# Reading the interface of a minibinder against an Alteromonadales protein

The target is a protein from Alteromonadales annotated as a multidrug MFS transporter, and the sequence used here may be just one domain of it.

Target sequence: MNIVADDREQASGILELLSTSQSVNLIRKRLTVGDYLIDDWLIIERKQLRDLLISIIDGRLFSQAQRLSDSGFQPLLIIEGNAADIRDSTMDRRAVLGALASIGLIYAITTLRTHNQQETVKLMQYAAQQRRRLNSDVLPRKGFRPKTYMRKQLYLLQGLPNVGPKLAKRLLHHFGSIEAVFNATQSQLMAVDGIGADTAKAIRTILTTPFL

The binder is a helical minibinder of 64 residues.

Starting design: SDRRAIRAFVFWAQFAGSEELYAGFVRMARFSREALREALERARRSGNPDYRPVIRFLERELAR

Co-folded model of the target and the binder:
């Protein structure tokens, strides 16, 4: 399996275990988001339990969640540590649970707990064996960001009024590009099977309405 | 401002109960005045008394 570790990552125990594994090809380089990228598929943010609490207070957790969701990869948040690490914290437990629920339900990011760096490496290895995603109760959400240009094009068109997956494909096949779809007249849009006058008008309205 | 960030803030705010926590989120997410108004509208529609602290916070932010 191929793992890219962000060059700012300081978890020496994880890096040592990964570098000595014959099943792992480890590369260190700057990542724009996350701490580890597995097989160009799974983007991992590793957060120690004490840093989780700090990141809720300063809002970093939520901005990190936004970037993970926008990355085009399958996101995973790993919270490493145990309750003893935060025994002295005065953070309201409801605020922490609500933050984690927001991460899972609204940002659609699977969150898993590990006790230490060795367990985190085992989790990375299990994830690579599954390739697609870890076992999780979290269902796929709108916040998923596609990683290929073709998937990005289909995702973008599904933001248009009344445009689902099948209709997005028909639009791209008919017009050939996002730019051509966005420049199409109402009558040209209606030439596509499944687009009536109301849908074509709604599409033109959203595309032409000034932002300010 | 991103609609998802607004939904996340409003969902979380009913549990957080603290102006420090609200301020941290809003600052880090760089909420515009329009995002603050949308968050306020969503919190008011719920009718849940747990939203009272964040409603007060948002009203104060919008009055500035």
């Amino acid at each position: 399996m191929n793992i890219v570790a962000d060059d700012r990552e300081q978890a020496s125990g994880i890096l040592e275990l990964l570098s000595t594994s014959q099943s792992v090809n480890l590369i260190r380089k700057r990542l724009t988001v996350g701490d580890y990228l597995i097989d160009d598929w799974l983007i991992i943010e590793r957060k120690q339990l004490r840093d989780l609490l700090i990141s809720i207070i300063d809002g970093r957790l939520f901005s990190q969640a936004q970037r993970l969701s926008d990355s085009g990869f399958q996101p995973l948040l790993i919270i490493e540590g145990n309750a003893a690490d935060i025994r002295d914290s005065t953070m309201d437990r409801r605020a922490v649970l609500g933050a984690l629920a927001s991460i899972g339900l609204i940002y659609a990011i699977t969150t898993l707990r590990t006790h230490n760096q060795q367990e985190t490496v085992k989790l990375m290895q299990y994830a690579a064996q599954q390739r697609r995603r870890l076992n999780s109760d979290v269902l796929p959400r709108k916040g998923f960001r596609p990683k290929t240009y073709m998937r990005k094009q289909l995702y973008l068109l599904q933001g248009l009024p009344n445009v689902g997956p099948k209709l997005a494909k028909r639009l791209l096949h008919h017009f050939g590009s996002i730019e051509a779809v966005f420049n199409a007249t109402q009558s040209q849009l209606m030439a596509v099977d499944g687009i009536g006058a109301d849908t074509a008008k709604a599409i033109r309205t959203i595309l032409t309405t000034p932002f300010l | 401002s991103d609609r998802r960030a607004i939904r996340a803030f409003v969902f979380w705010a009913q549990f957080a109960g603290s102006e420090e926590l609200y301020a941290g989120f809003v600052r880090m997410a760089r909420f515009s005045r329009e995002a603050l108004r949308e968050a306020l509208e969503r919190a008011r529609r719920s009718g849940n008394p747990d939203y009272r602290p964040v409603i007060r916070f948002l009203e104060r932010e919008l009055a500035r």

The site is mostly helical, formed by two stretches of the target, roughly I56 to D70 and M91 to Y107. It offers hydrophobic side chains such as I57, F62 and I106, small residues such as G98 and A99, and charges including D70 and R94. The starting binder meets it mainly with its first two helices.

All structures and outcomes here come from computer predictions, with nothing measured in the lab. Each variant is made from the running best and compared with it.

## R4H and L21M

The first variant changes R to H at position 4 and L to M at position 21, and the predicted verdict is destabilizing for binding. Binder R4 forms a salt bridge with target D70 and leans on I106 and Y107, whereas the shorter histidine loses the bridge and only grazes the surface. Binder M21 keeps target I57 and M91 but trades I56 for A95. The missing charge pair is a plausible cause, though either mutation could contribute.

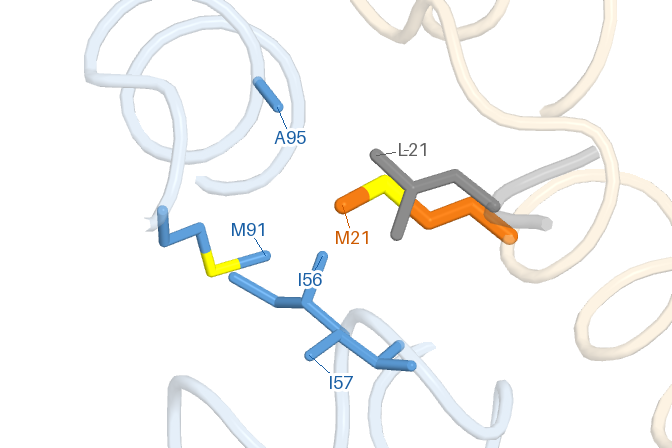
L to M at position 21 beside target I56, I57, M91 and A95, with the old side chain gray, the new one orange and target residues blue. Throughout, dashed lines are the polar contacts of just the one model drawn; the text goes by what most predictions agree on, which may be fewer bonds.

## A16S and E20Q

In silico, A to S at position 16 with E to Q at position 20 should lower affinity. Binder S16 brushes target A95 just as alanine does, and Q20 rests on target I57 just as glutamate does. The contacts do not explain the drop.

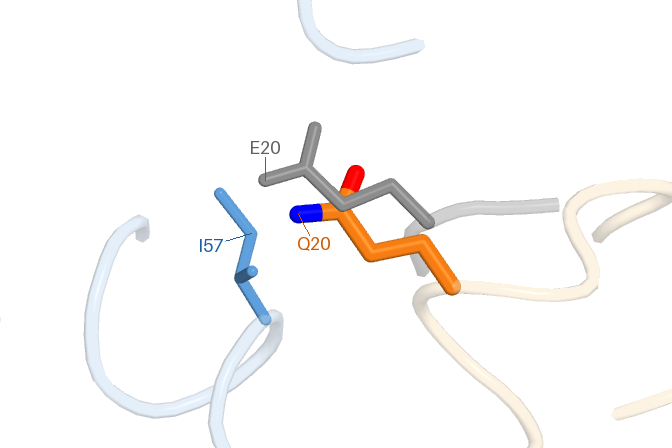
E to Q at position 20, beside target I57.

## R7I and A8R

With R to I at position 7 and A to R at position 8, predicted affinity is severely compromised. Binder I7 no longer reaches target I106. The new R8 still meets target I106 and Y107, but binder R4 loses its hold on Y107. A long, charged side chain may crowd a spot where alanine fits neatly.

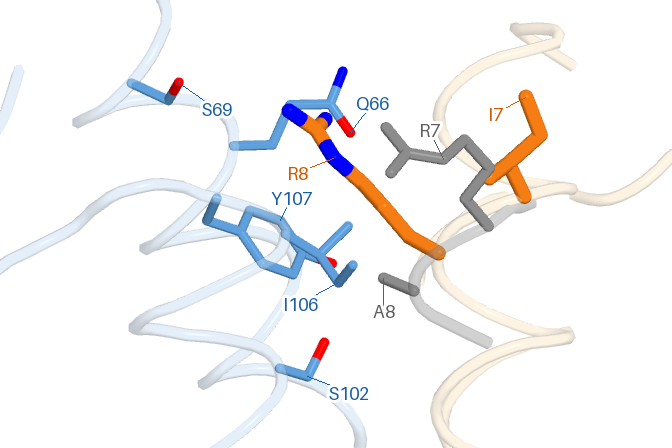
A to R at position 8 and R to I at position 7, near target S102, I106 and Y107.

## E20D and F25L

The complex bearing E to D at position 20 and F to L at position 25 is likely far looser than with the running best. No reliable binding geometry emerges, so there are no new contacts to read. In the running best, binder E20 lies on target I57 and F25 on target F62. Both replacements are smaller, and leucine gives up a pairing of aromatic rings.

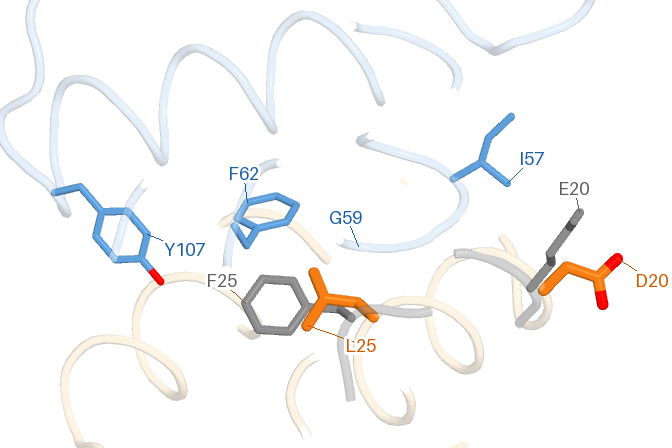
F to L at position 25 and E to D at position 20, with target I57 and F62.

## D2F and D50V

Changing D to F at position 2 and D to V at position 50 shifts predicted binding unfavorably. Binder position 2 has no lasting contact either way, while valine cannot replace the salt bridge from binder D50 to target R94. That loss is the likelier explanation, and a new backbone hydrogen bond from binder S1 to target Q66 apparently fails to compensate.

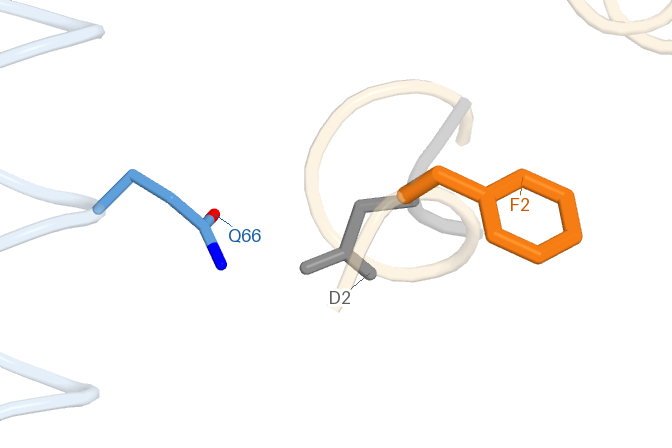
D to F at position 2, near target Q66.

## G24P and F25W

This variant has G to P at position 24 and F to W at position 25, and is predicted to be strongly destabilizing for binding. Binder P24 meets target D58 and W25 stays on F62, but binder W12 and L21 lose target I56, and E20 loses I57. A helix-breaking proline next to a larger ring may push the second helix out of place.

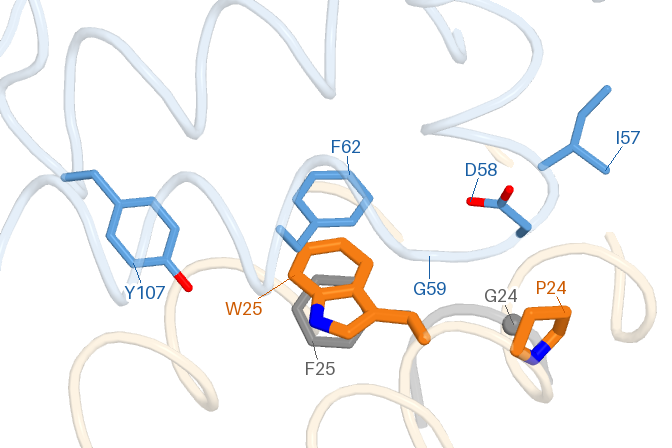
F to W at position 25 and G to P at position 24, with target D58, G59 and F62.

## R7P and F25V

According to the prediction, R to P at position 7 with F to V at position 25 should lower affinity sharply. The binder cannot be placed with confidence. Proline may kink the first helix where binder R7 meets target I106, and valine is probably too short to stand in for F25 against target F62.

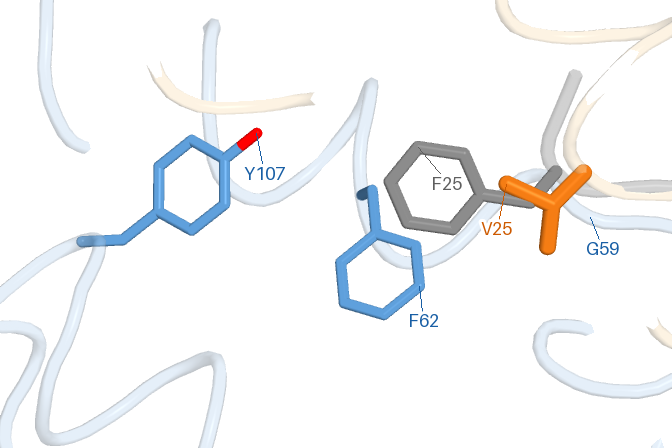
F to V at position 25, near target G59, F62 and Y107.

## A16W and F25M

For A to W at position 16 and F to M at position 25, expected affinity is badly compromised, again without a dependable pose. Binder A16 sits at the edge of target A95, perhaps with no room for tryptophan. Methionine is hydrophobic, but lacks the flat face that binder F25 offers target F62.

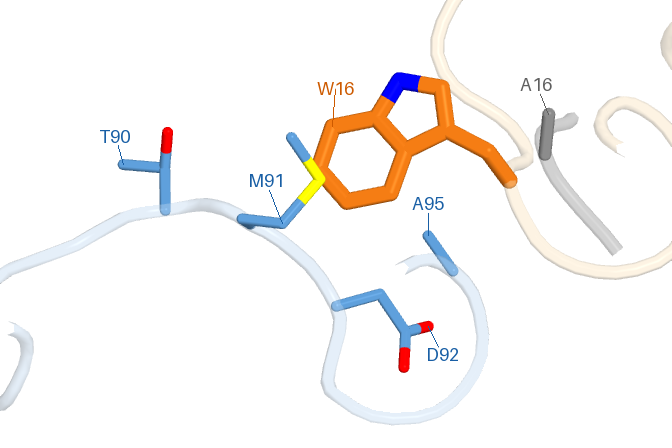
A to W at position 16, near target M91, D92 and A95.

## F11I and A16L

With F to I at position 11 and A to L at position 16, the modelled complex is likely much looser. Its arrangement is too uncertain to interpret. Binder F11 spreads across target A101, S102 and I106, a patch that isoleucine may cover poorly, while leucine again adds bulk near target A95.

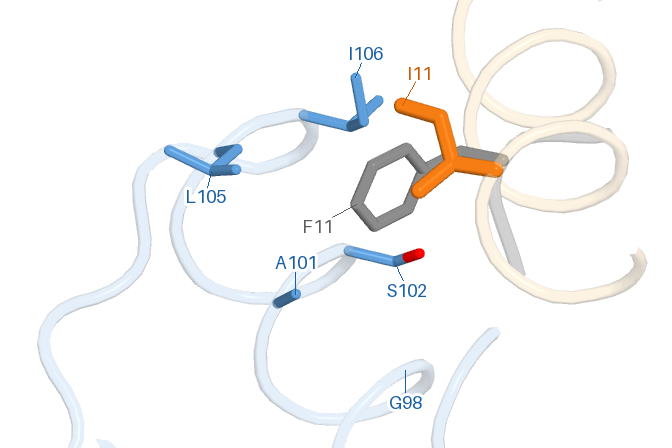
F to I at position 11, with target A101, S102 and I106.

## A8E and Q14D

Placing A to E at position 8 and Q to D at position 14 in the running best shifts computed binding very unfavorably. No convincing pose results. Glutamate would press a charge against target I106 and Y107, where binder A8 sits. Binder Q14 only skims target R94, and any attraction to aspartate there seems insufficient.

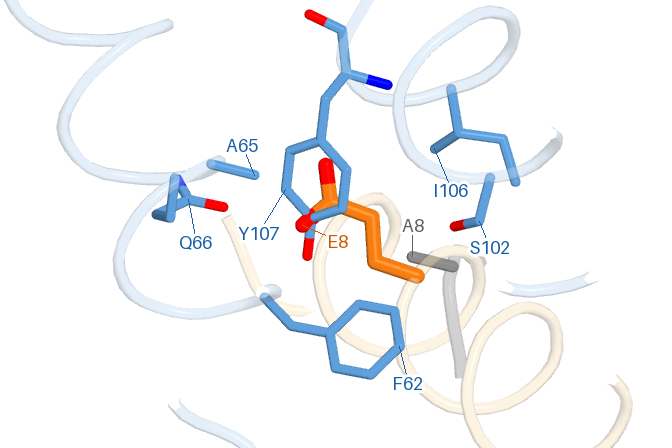
A to E at position 8, with the variant laid onto the earlier design's pose near target S102, I106 and Y107.

## R7M and M28S

Next come R to M at position 7 and M to S at position 28, predicted to be roughly neutral for binding. Binder M7 keeps the contact with target I106, suggesting that reach matters more than charge here. Binder S28 gives up target R60 but hydrogen bonds to S63 and the backbone of G59, so this spot can accept a polar group. The running best is unchanged.

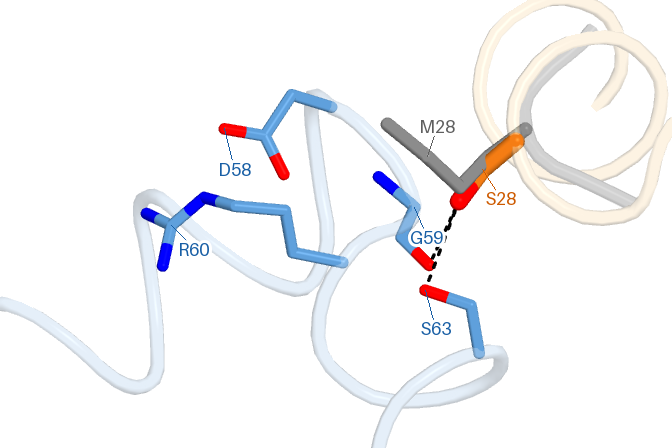
M to S at position 28, with target G59, R60 and S63.

## W12Y and M28Q

In silico, W to Y at position 12 with M to Q at position 28 should raise affinity. Binder Y12 keeps a ring against target F62, G98 and A99, although it loses I56 and swaps a hydrogen bond to the A95 backbone for simple packing. Binder Q28 preserves methionine's contacts with target G59 and R60 and adds a hydrogen bond to S63.

Glutamine may suit this spot by combining methionine's length with serine's polarity, but the gain cannot be assigned to either mutation alone. Both are carried into the new running best.

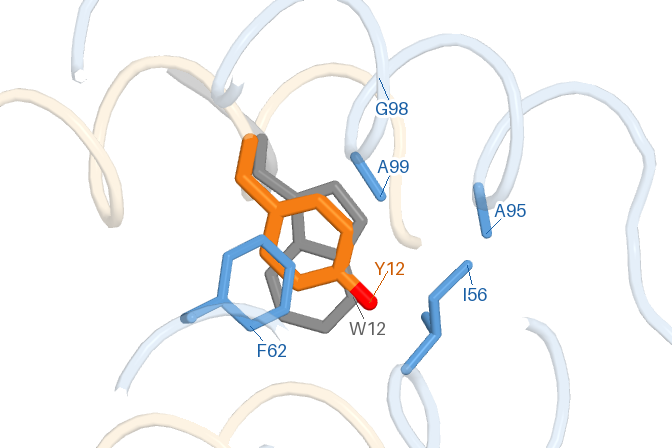
W to Y at position 12, with target I56, F62, A95, G98 and A99.

## G17Q and A29M

With G to Q at position 17 and A to M at position 29, predicted affinity is improved. Binder position 17 lies in a loop and makes no stable target contact before or after. Binder M29, however, reaches target F62, S63 and Q66 across a gap that alanine leaves open, and binder A8 gains a backbone hydrogen bond to target S102.

The added packing is the likelier source of the gain, though an effect on the loop remains possible. Both mutations join the running best.

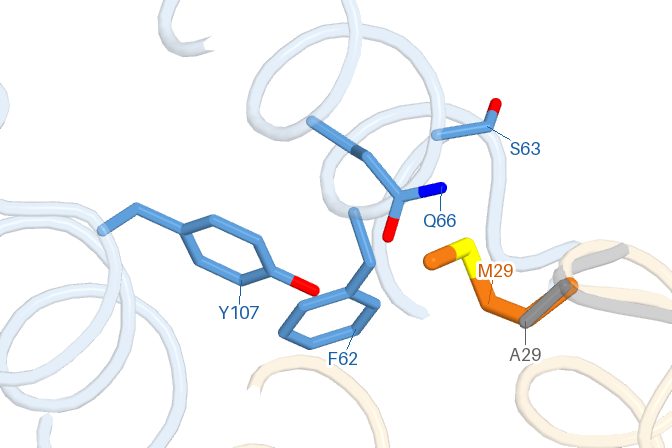
A to M at position 29, with target F62, S63 and Q66.

## R4E and L21I

The complex carrying R to E at position 4 and L to I at position 21 is predicted to be far looser. Binder R4, which now also hydrogen bonds to target S69, gives way to a negative charge beside target D70, presumably turning attraction into repulsion. Binder I21 only grazes target I56, I57 and A95, and loses M91. The hydrogen bond from binder A8 to target S102 also goes.

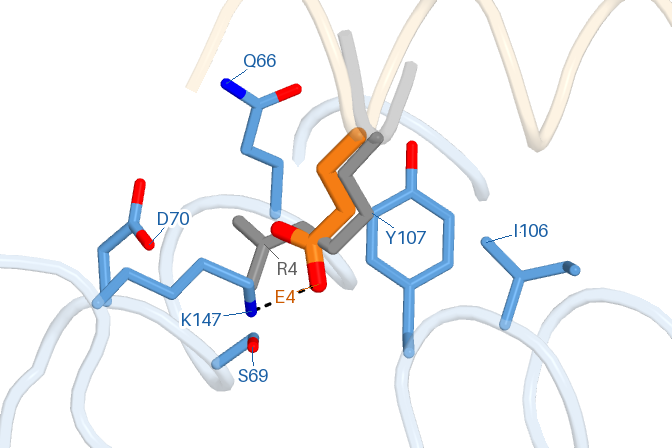
R to E at position 4, with target S69, D70 and Y107.

## E20T and G24A

Introducing E to T at position 20 and G to A at position 24 leaves predicted binding about where it was. Binder T20 lets go of target I57 and L21 slips off I56, while A24 settles against target D58. Either these changes offset each other or the contacts matter little. Neither mutation is kept.

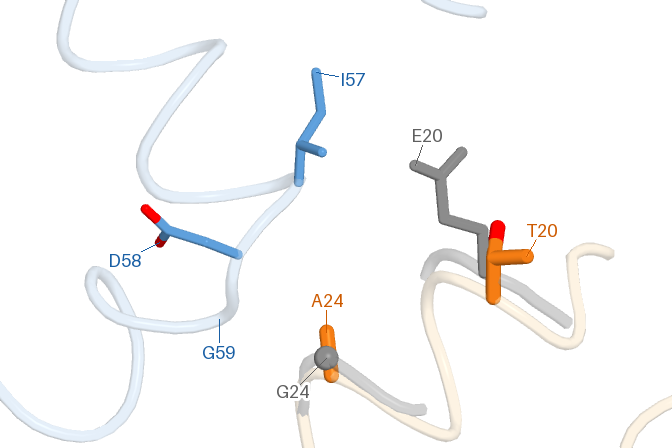
G to A at position 24 and E to T at position 20, with target I57, D58 and G59.

## A8P and F11Y

For A to P at position 8 and F to Y at position 11, the computed verdict is strongly destabilizing for binding. The prediction finds no trustworthy placement. Proline could distort the helix where binder A8 makes its backbone hydrogen bond to target S102. Tyrosine adds a hydroxyl to the ring lying on target A101, S102 and L105, but its separate effect is unknown.

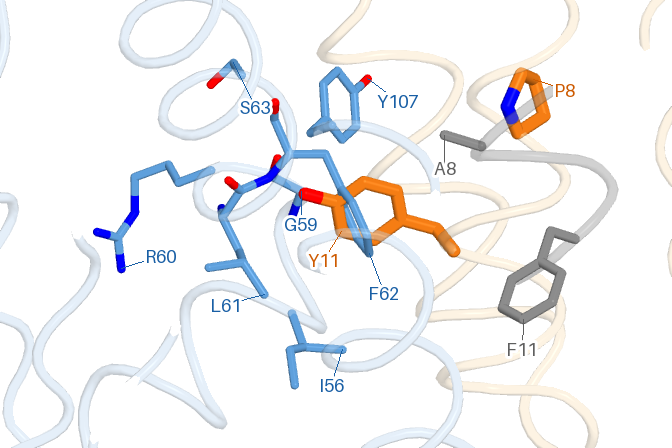
F to Y at position 11 and A to P at position 8, with the variant laid onto the earlier design's pose and target F62, S63 and Y107 drawn.

## R4S and E20W

R to S at position 4 with E to W at position 20 should, by prediction, lower affinity. Binder S4 still touches target Y107 but loses S69 and the salt bridge to D70. Despite its size, binder W20 only brushes target I57, and L21 loses I56. As with histidine and glutamate at position 4, the lost bridge is a reasonable suspect.

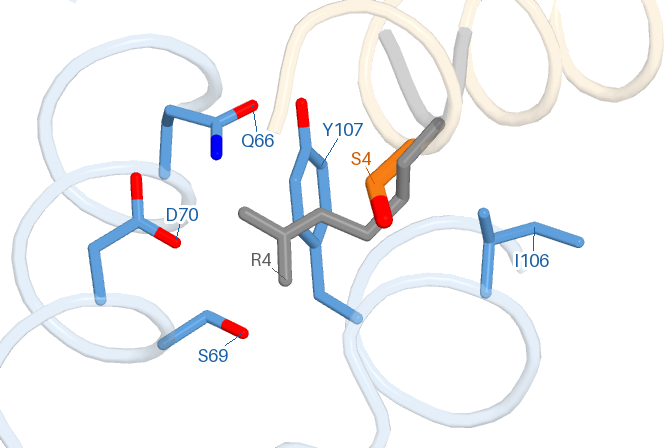
R to S at position 4, with target S69, D70 and Y107.

## The best design

The overall best carries W to Y at position 12, G to Q at position 17, M to Q at position 28 and A to M at position 29. Its predicted binding is far better than the starting design's, and its interface is modelled with confidence.

Final design: SDRRAIRAFVFYAQFAQSEELYAGFVRQMRFSREALREALERARRSGNPDYRPVIRFLERELAR

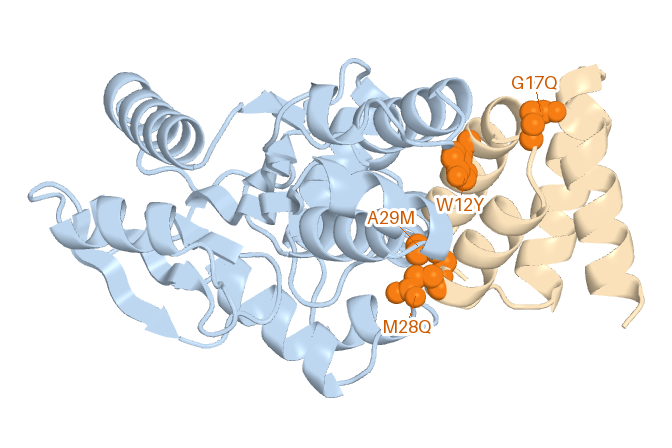
The final complex, with the target pale blue, the binder pale orange and side chains that differ from the start as orange spheres.

## What this target wants

The predictions favor an aromatic center: binder F11 over target A101, S102 and L105, Y12 against F62, G98 and A99, and F25 on F62. Nearby, they favor binder L21 on target I56, I57 and M91, small alanines at binder positions 8 and 16, and a long side chain at 7 to reach target I106.

Around that center, they favor salt bridges from binder R4 to target D70 and from binder D50 to target R94. Binder position 28 suits a long polar residue that can hydrogen bond to target S63, and position 29 a flexible hydrophobic one that reaches F62.

They disfavor proline in the contacting helices, a negative charge facing target D70, charge at binder position 8, bulk at 16 and replacing F25. Because every mutation came with a partner, each of these preferences is an inference from paired changes.